# A Nanobody on the DsbD N-Terminal Domain: Reading an Interface Through Its Mutations

The surface at issue is a mostly nonpolar patch rich in leucine, edged by a few polar and charged groups and by a pair of cysteines. It belongs to the N-terminal domain of a thiol:disulfide interchange protein, DsbD, from Actinomycetes; proteins of this family carry reducing power across the bacterial cell membrane. The binder is a nanobody, a single antibody domain that meets its target mainly through three loops, CDR1, CDR2 and CDR3. All structures and outcomes here are computed; no binding has been measured.

Target sequence: MSPAGRPRAGSAAAAVLLLGAAGCSANPAPTAAAAATYSGGGVTVTLRLAAGEDGRQLLNATFTPEQAGFHLYSVDLPAGGVDGLGLPTRLTVRGGLTADGATRADRPLRTVSPLGLGVELPVYPDGAVTISLPVRRADAGPTEAVVSFGACSEQRCMVPVTDQVIPLGTVG

Starting nanobody sequence: QVQLQESGGGLVQAGGSLRLSCAASGNTSAITLTGWYRQAPGKEREFVAGIKGSSTKYADSVKGRFTISRDNAKNTVYLQMNSLKPEDTAVYYCAAVLRGQDSAYWGQGTQVTVSS

Here is the predicted structure of the unmutated complex.
Amino acid sequence: MSPAGRPRAGSAAAAVLLLGAAGCSANPAPTAAAAATYSGGGVTVTLRLAAGEDGRQLLNATFTPEQAGFHLYSVDLPAGGVDGLGLPTRLTVRGGLTADGATRADRPLRTVSPLGLGVELPVYPDGAVTISLPVRRADAGPTEAVVSFGACSEQRCMVPVTDQVIPLGTVG
Amino acid sequence: QVQLQESGGGLVQAGGSLRLSCAASGNTSAITLTGWYRQAPGKEREFVAGIKGSSTKYADSVKGRFTISRDNAKNTVYLQMNSLKPEDTAVYYCAAVLRGQDSAYWGQGTQVTVSS
């Protein structure tokens, strides 16, 4: 006399459907890494596209001087520098992605004053700096990053890099 | 890159004059700042005079006695030193900073000795 009357309504299937809501729990955000590397002007530039909050993406460019004691300039430095000195660190994007905000740096600025002649230049601390550019999809095509930078130490400056194109492929 | 070569140093009596020259070669059109510095024995290197475009600047200790000037045709910066005193005795260095940069290129220095 088995109670074959246990309905298959095995609401276990309904609980399984409600367990489908478990698919909404704490899943790690997908890694949207497109990595590209450029080396020149005494600096290695590593680019990575990262997923940001609210569907925004960040293009992160880490500028790593290859030798100790070298610094890079503020992203907010004018294009002609201060009295002709310094070269702004720039990160732009074109093609499939487009900029969706201003760049930000992960290091605070400091000041250098060459030869003590009253020119004060905003630079990042020696070593690596990461510049983040919010981006959004413009179309499905491939994306290129474009960077400009110059690295200097107390003793010398490396040859600057201007409008260097770094292909990212189809990303995002 | 630029190379800087100083000349015109030597031994001079107090009250005398010397003219130092800093000849530049290489990427000279990019030079934005040029200056003269000096280092006496046992002392730190100190600013003497600088030129940026048409603007000049002098250390208080040399103002009125020293004149910095530039000849762009010769890629040369001069330091005219008048009314020299024994305390002006030092190695004099030329320094230049290029457009887009912030570190100086330095010459090897020229000795100036002012006897009393």
């Amino acid at each position: 006399m088995s109670p074959a009357g246990r309905p298959r309504a095995g609401s276990a299937a309904a609980a399984v459907l409600l367990l489908g809501a478990a698919g909404c729990s704490a899943n790690p955000a997908p890694t949207a890494a497109a990595a590209a590397t450029y080396s020149g002007g005494g600096v290695t530039v590593t680019l990575r596209l990262a997923a940001g909050e609210d569907g925004r993406q960040l293009l992160n460019a880490t500028f790593t001087p290859e030798q100790a004691g070298f610094h890079l300039y503020s992203v907010d430095l004018p294009a002609g520098g201060v009295d002709g000195l310094g070269l702004p660190t720039r990160l732009t994007v074109r093609g499939g992605l487009t900029a969706d905000g201003a760049t930000r740096a992960d290091r605070p600025l400091r000041t250098v004053s060459p030869l003590g002649l009253g020119v004060e230049l905003p630079v990042y601390p020696d070593g690596a700096v990461t510049i983040s550019l919010p981006v959004r999809r413009a179309d499905a095509g491939p994306t290129e990053a474009v960077v400009s930078f110059g690295a200097c130490s107390e003793q010398r400056c490396m040859v600057p890099v201007t409008d260097q194109v770094i292909p990212l492929g189809t990303v995002g | 890159q630029v190379q800087l070569q100083e000349s015109g140093g030597g031994l001079v009596q107090a009250g005398g004059s010397l003219r130092l020259s800093c000849a530049a070669s290489g990427n000279t059109s990019a030079i934005t700042l040029t200056g003269w510095y000096r280092q006496a024995p046992g002392k730190e290197r100190e600013f003497v005079a600088g030129i940026k475009g048409s603007s000049t600047k002098y250390a208080d200790s040399v103002k009125g006695r020293f004149t910095i000037s530039r000849d762009n045709a010769k890629n040369t910066v001069y330091l005219q030193m008048n009314s020299l005193k024994p305390e002006d005795t030092a190695v004099y260095y030329c320094a230049a900073v290029l457009r887009g940069q912030d570190s100086a290129y330095w010459g090897q220095g020229t000795q100036v000795t002012v006897s009393s």

Residues are numbered sequentially along each chain, not by an antibody scheme. In the starting model, the target's L85, L115 and L117 form the nonpolar center. The binder's T32 and L33 (CDR1) reach L85, its framework residues Y37 and W106 sit on L115, and V97 (CDR3) touches both L85 and L115. Polar contacts surround this center. The binder's K52 (CDR2) forms a salt bridge with the target's D83, D102 (CDR3) hydrogen-bonds to H71 and Y73, and S103 (CDR3) hydrogen-bonds to the backbone of R156 and C157. Each variant below is compared with the working design, meaning the best sequence so far.

1. The first variant is T32→V + G100→F. T32, in CDR1, lies against the target's L85. G100, in CDR3, has no side chain to offer and meets G84 through a hydrogen bond between the two backbones. Once T32→V + G100→F is in the sequence, affinity is predicted to be higher, and both mutations join the working design. V32 still rests on L85, while F100 keeps the backbone bond and adds contacts with G80, G86 and L87. A likely reason is the extra nonpolar surface the pair brings to a nonpolar region, though the two arrive together and their shares cannot be separated.

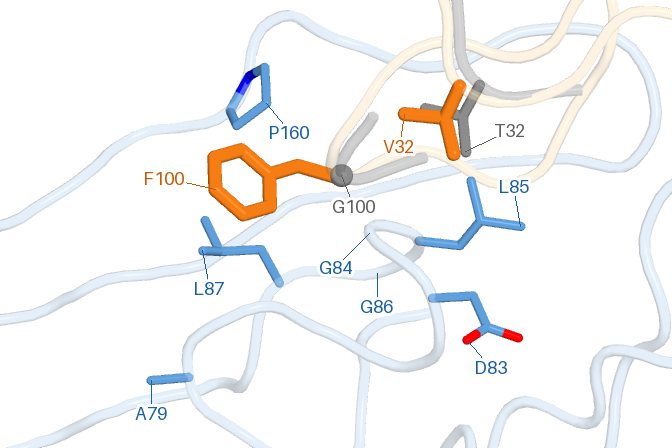
Close-up of T32→V + G100→F, with the old side chains gray, the new ones orange and the target's residues, including G84, L85, G86 and L87, blue. Here and below, any dashes link polar atoms that lie close in one sampled model; the description keeps to bonds found in a majority of the models.

2. The next variant is K57→Q. K57 sits in CDR2, where its long side chain lies along the target's L117. Affinity for the target after K57→Q is predicted to be unchanged, so the working design keeps K57. Q57 lies along L117 just as the lysine does. The positive charge has no partner among the listed contacts, which may be why its loss costs nothing.

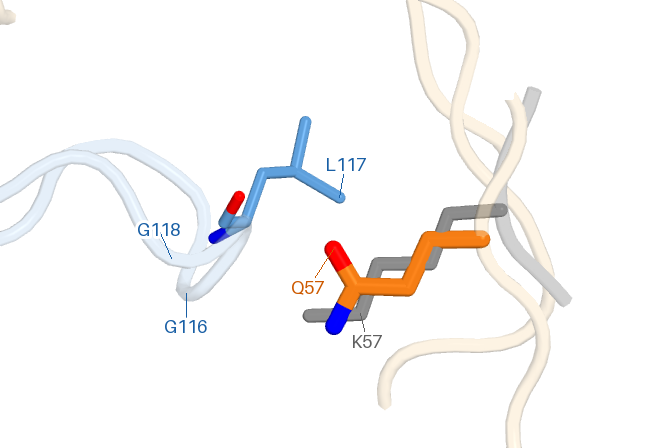
Close-up of K57→Q beside the target's G116, L117 and G118.

3. This variant is F100→L, at the CDR3 position where phenylalanine packs against the target's G80, G86 and L87 and shares a backbone hydrogen bond with G84. Once F100→L is introduced, the interaction between this binder and the target is expected to persist essentially unaltered, and F100 stays. L100 retains the backbone bond but loses the packing. Elsewhere, the binder's V97 gains contact with P114, R99 with G84, and D102 with V112. These gains may offset the contacts lost with the larger aromatic ring.

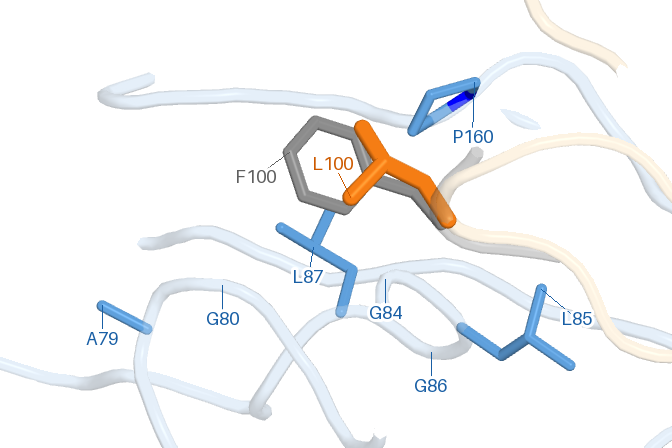
Close-up of F100→L beside the target's G80, G84, G86 and L87.

4. Here the variant is K52→W + A104→G. K52, in CDR2, packs against the target's D83 and forms a salt bridge with it. A104, in CDR3, only grazes L115 and Q155. The effect of K52→W + A104→G on target engagement is predicted to be negligible, leaving the variant comparable to the working design, which is not changed. W52 touches D83, L117 and V119 but cannot form the salt bridge, and G104 makes the same faint contacts as alanine. The tryptophan's broad nonpolar surface may compensate for the lost charge pair, but with two mutations present this remains uncertain.

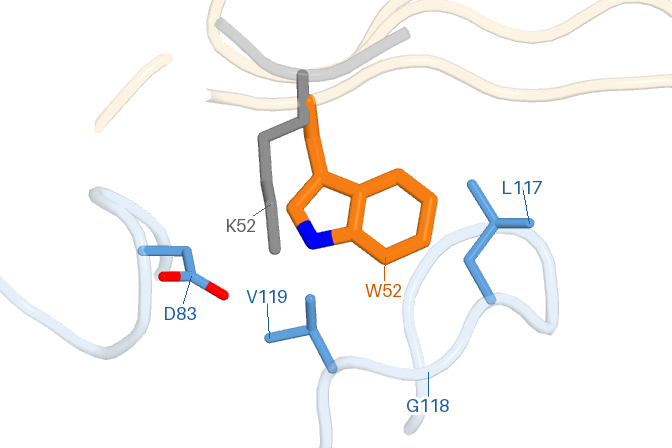
Close-up of K52→W beside the target's D83, L117, G118 and V119.

5. The variant A104→I returns to CDR3, where the small alanine only brushes the target's L115 and Q155. Binding of this binder to the target, given A104→I, is predicted to rise, and I104 enters the working design. The isoleucine packs fully on L115, and its backbone now hydrogen-bonds with the backbone of E154. Some contacts fade in exchange: F100 no longer packs on G86 or L87, and K52 keeps its salt bridge with D83 but not its packing there. The probable gain is a larger nonpolar side chain set against a leucine.

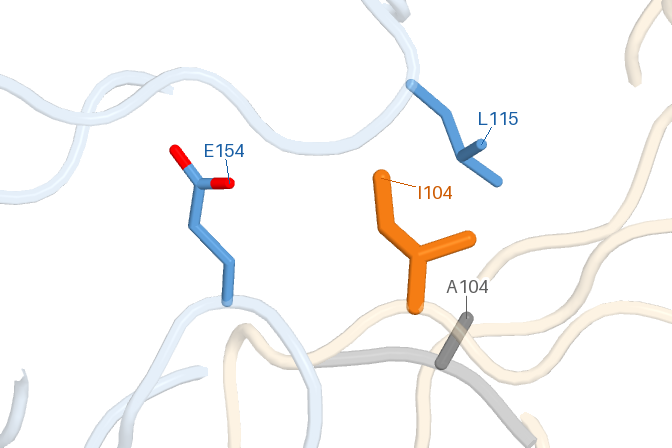
Close-up of A104→I beside the target's L115 and E154.

6. The variant T34→S changes a CDR1 residue at the edge of the contact area, where threonine makes only faint contact with the target's L115 and L117. Once T34→S is in the sequence, affinity is predicted to be unchanged, and T34 is retained. S34 makes the same faint contacts, as might be expected when one small polar residue replaces another. The model also loses the backbone bond between I104 and E154 at no apparent cost, a caution against giving that bond too much weight.

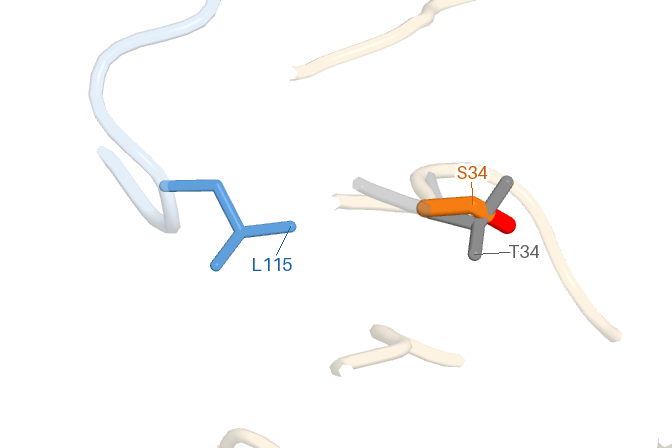
Close-up of T34→S beside the target's L115.

7. The variant K52→W now appears alone, in a working design that carries I104. K52 holds its salt bridge with the target's D83. Affinity for the target after K52→W is predicted to be reduced, so the lysine stays. W52 again reaches D83, L117 and V119, yet the charge pair is gone, as is the hydrogen bond from S103 to the backbone of S153. The likeliest reason is that an uncharged ring, however large, does not replace a positive charge facing an aspartate.

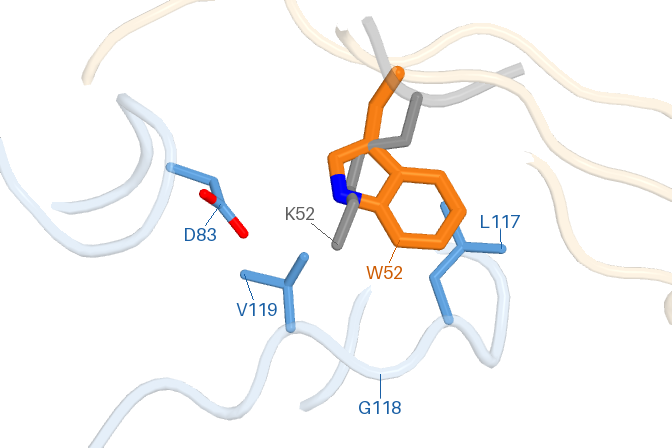
Close-up of K52→W beside the target's D83, L117, G118 and V119.

8. The variant F100→L also returns, again with I104 now in place. In this background, the only listed contact of F100 is its backbone hydrogen bond with the target's G84. Once F100→L is introduced, the interaction between this binder and the target is predicted to weaken, and F100 remains. L100 makes the same backbone bond, so the contacts do not explain the loss. What the comparison does show is that the same mutation can be neutral in one background and harmful in another.

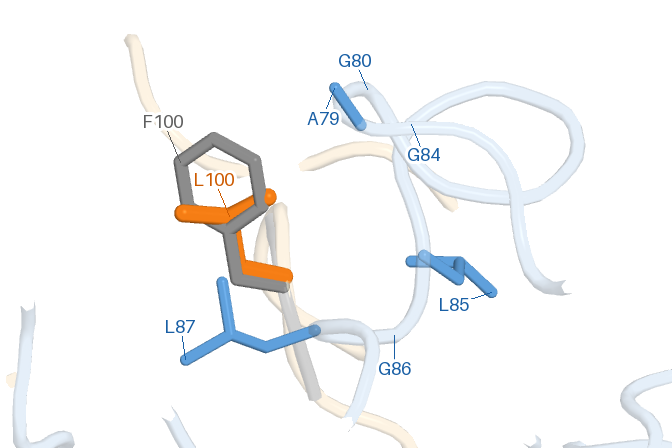
Close-up of F100→L beside the target's G80, G84, L85, G86 and L87.

9. The variant is S103→V. S103, in CDR3, hydrogen-bonds through its side chain to the backbone of the target's S153, R156 and C157, and packs on Q155 and R156. The effect of S103→V on target engagement is predicted to be unfavorable, with binding reduced relative to the working design, which keeps its serine. V103 still packs on Q155 and R156, and now on C157 too, but its nonpolar side chain cannot make those hydrogen bonds. That loss of polarity is the probable cause.

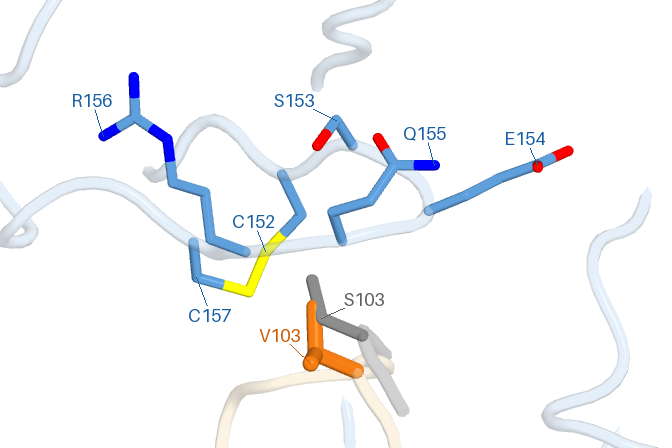
Close-up of S103→V beside the target's S153, E154, Q155, R156 and C157.

10. This variant is F100→V + D102→Q, both in CDR3. F100 contributes its backbone bond to the target's G84. D102 hydrogen-bonds to H71 and Y73 through its side chain and to Y73 through its backbone, and packs on Y73, V112 and L121. Binding of this binder to the target, given F100→V + D102→Q, is predicted to drop sharply, and neither mutation is kept. The modelling yields no reliable placement for the variant, so there are no new contacts to read. Removing the aspartate's negative charge may contribute, but the pair cannot be untangled here.

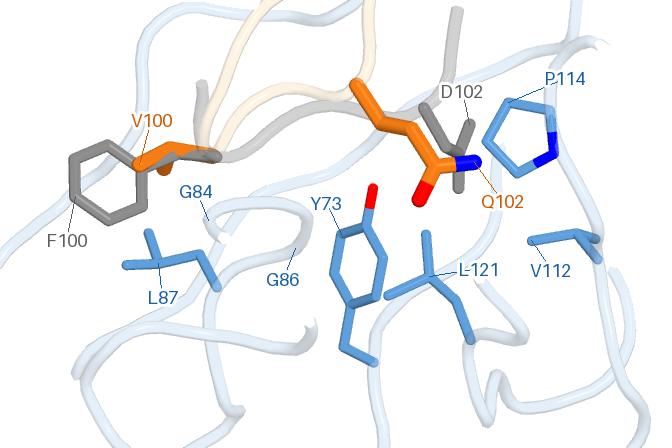
F100→V + D102→Q laid onto the earlier design's pose, beside the target's Y73, G84, V112 and L121.

11. The variant S103→F revisits the serine that hydrogen-bonds to the backbone of the target's S153, R156 and C157. Once S103→F is in the sequence, affinity is predicted to be far lower, and S103 stays. F103 packs on E154, Q155 and R156, but the serine's hydrogen bonds are gone. As with valine, a nonpolar side chain cannot supply them, which probably accounts for at least part of the loss.

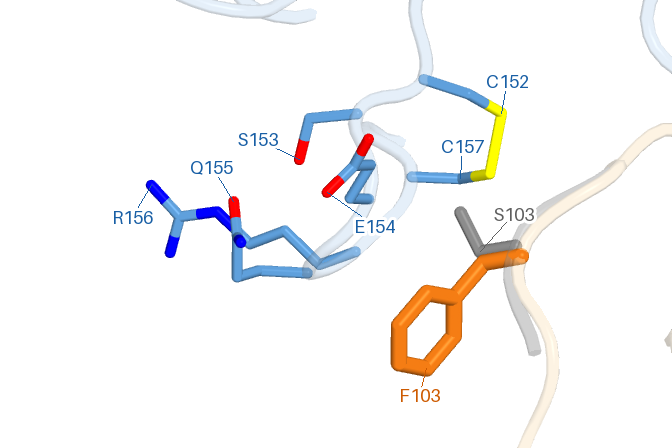
Close-up of S103→F beside the target's S153, E154, Q155, R156 and C157.

12. The variant is G50→A, in CDR2, where glycine comes just close enough to graze the target's L117. Affinity for the target after G50→A is predicted to be greatly reduced, so G50 remains. A50 makes firmer contact with L117, while the binder's L33 loses P114 and A95 loses L115. One possibility is that even a single added methyl group is too large for this spot.

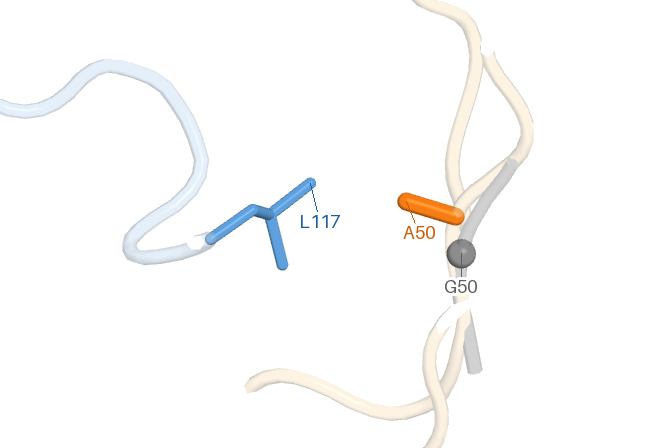
Close-up of G50→A beside the target's L117.

13. The variant is Q101→R. Q101, in CDR3, packs against the target's C157. Once Q101→R is introduced, the interaction between this binder and the target is predicted to weaken severely, and the glutamine is kept. R101 still packs on C157, while S103 loses its hydrogen bond to the backbone of S153 and F47 its contact with L117. These changes seem too modest to explain so large a fall; the arginine's added size and positive charge may be poorly tolerated.

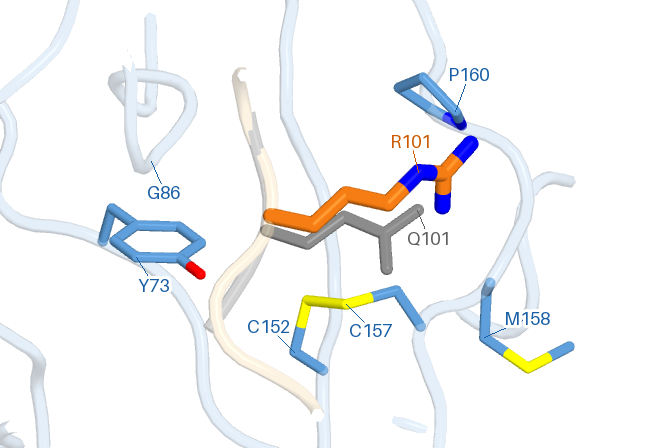
Close-up of Q101→R beside the target's Y73, G86, C152 and C157.

14. The variant D102→L tests the aspartate position by itself. D102 hydrogen-bonds to the target's H71 and Y73 and packs on Y73, V112 and L121. The effect of D102→L on target engagement is predicted to be severe, with binding far below that of the working design, which retains D102. Once more the model finds no trustworthy position for the binder. Leucine is similar in size but has neither charge nor hydrogen-bonding groups in its side chain, so the lost polarity is the natural suspect.

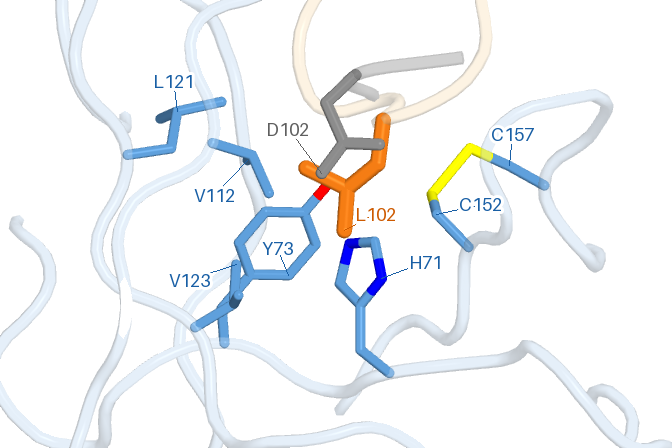
D102→L laid onto the earlier design's pose, beside the target's H71, Y73, V112 and L121.

15. The variant is A95→P, at the start of CDR3, where alanine packs on the target's L115. Binding of this binder to the target, given A95→P, is predicted to rise, and P95 joins the working design. P95 touches the same leucine, and no other contact is seen to change, so the contacts do not account for the gain. Proline's somewhat larger nonpolar surface may help.

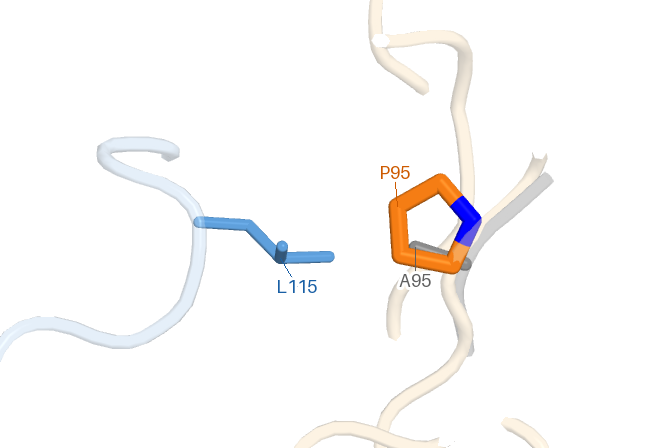
Close-up of A95→P beside the target's L115.

The best design overall is therefore the one carrying T32→V, G100→F, A104→I and A95→P, and it is predicted to bind far better than the starting nanobody.

Best nanobody sequence: QVQLQESGGGLVQAGGSLRLSCAASGNTSAIVLTGWYRQAPGKEREFVAGIKGSSTKYADSVKGRFTISRDNAKNTVYLQMNSLKPEDTAVYYCPAVLRFQDSIYWGQGTQVTVSS

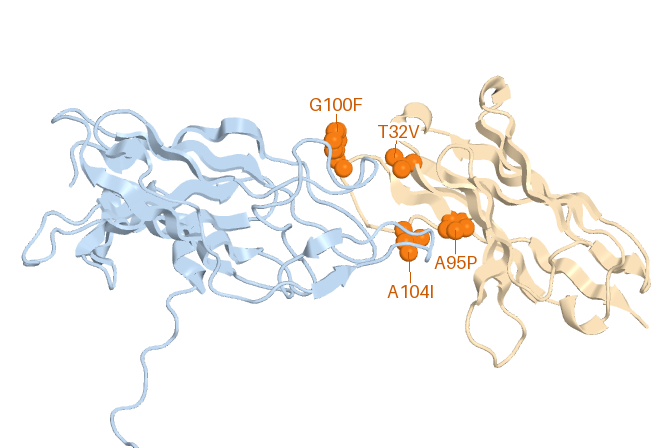
The whole complex, with the target pale blue, the binder pale orange and the side chains that differ from the starting design shown as orange spheres.

What does this target want from a binder? The predictions favor nonpolar side chains over its leucine center: isoleucine at 104 and proline at 95, both against L115, and probably valine at 32 against L85, though that mutation was only tried together with G100→F. Phenylalanine is the safest choice seen at 100, since leucine is neutral in one background and worse in another.

Around that center, the predictions favor precise polar groups. Position 102 calls for an aspartate facing H71 and Y73, and position 103 for a small side chain that can hydrogen-bond to the backbone near C157; valine and phenylalanine both fail there. Position 52 is best left as a lysine opposite D83, because tryptophan brings more contacts but no gain. The predictions also warn against adding bulk at G50 or an arginine at 101, while positions 34 and 57 tolerate the one substitution tried at each. The broader lesson is that more contact is not always better: what matters is whether the new side chain can do the job of the old one.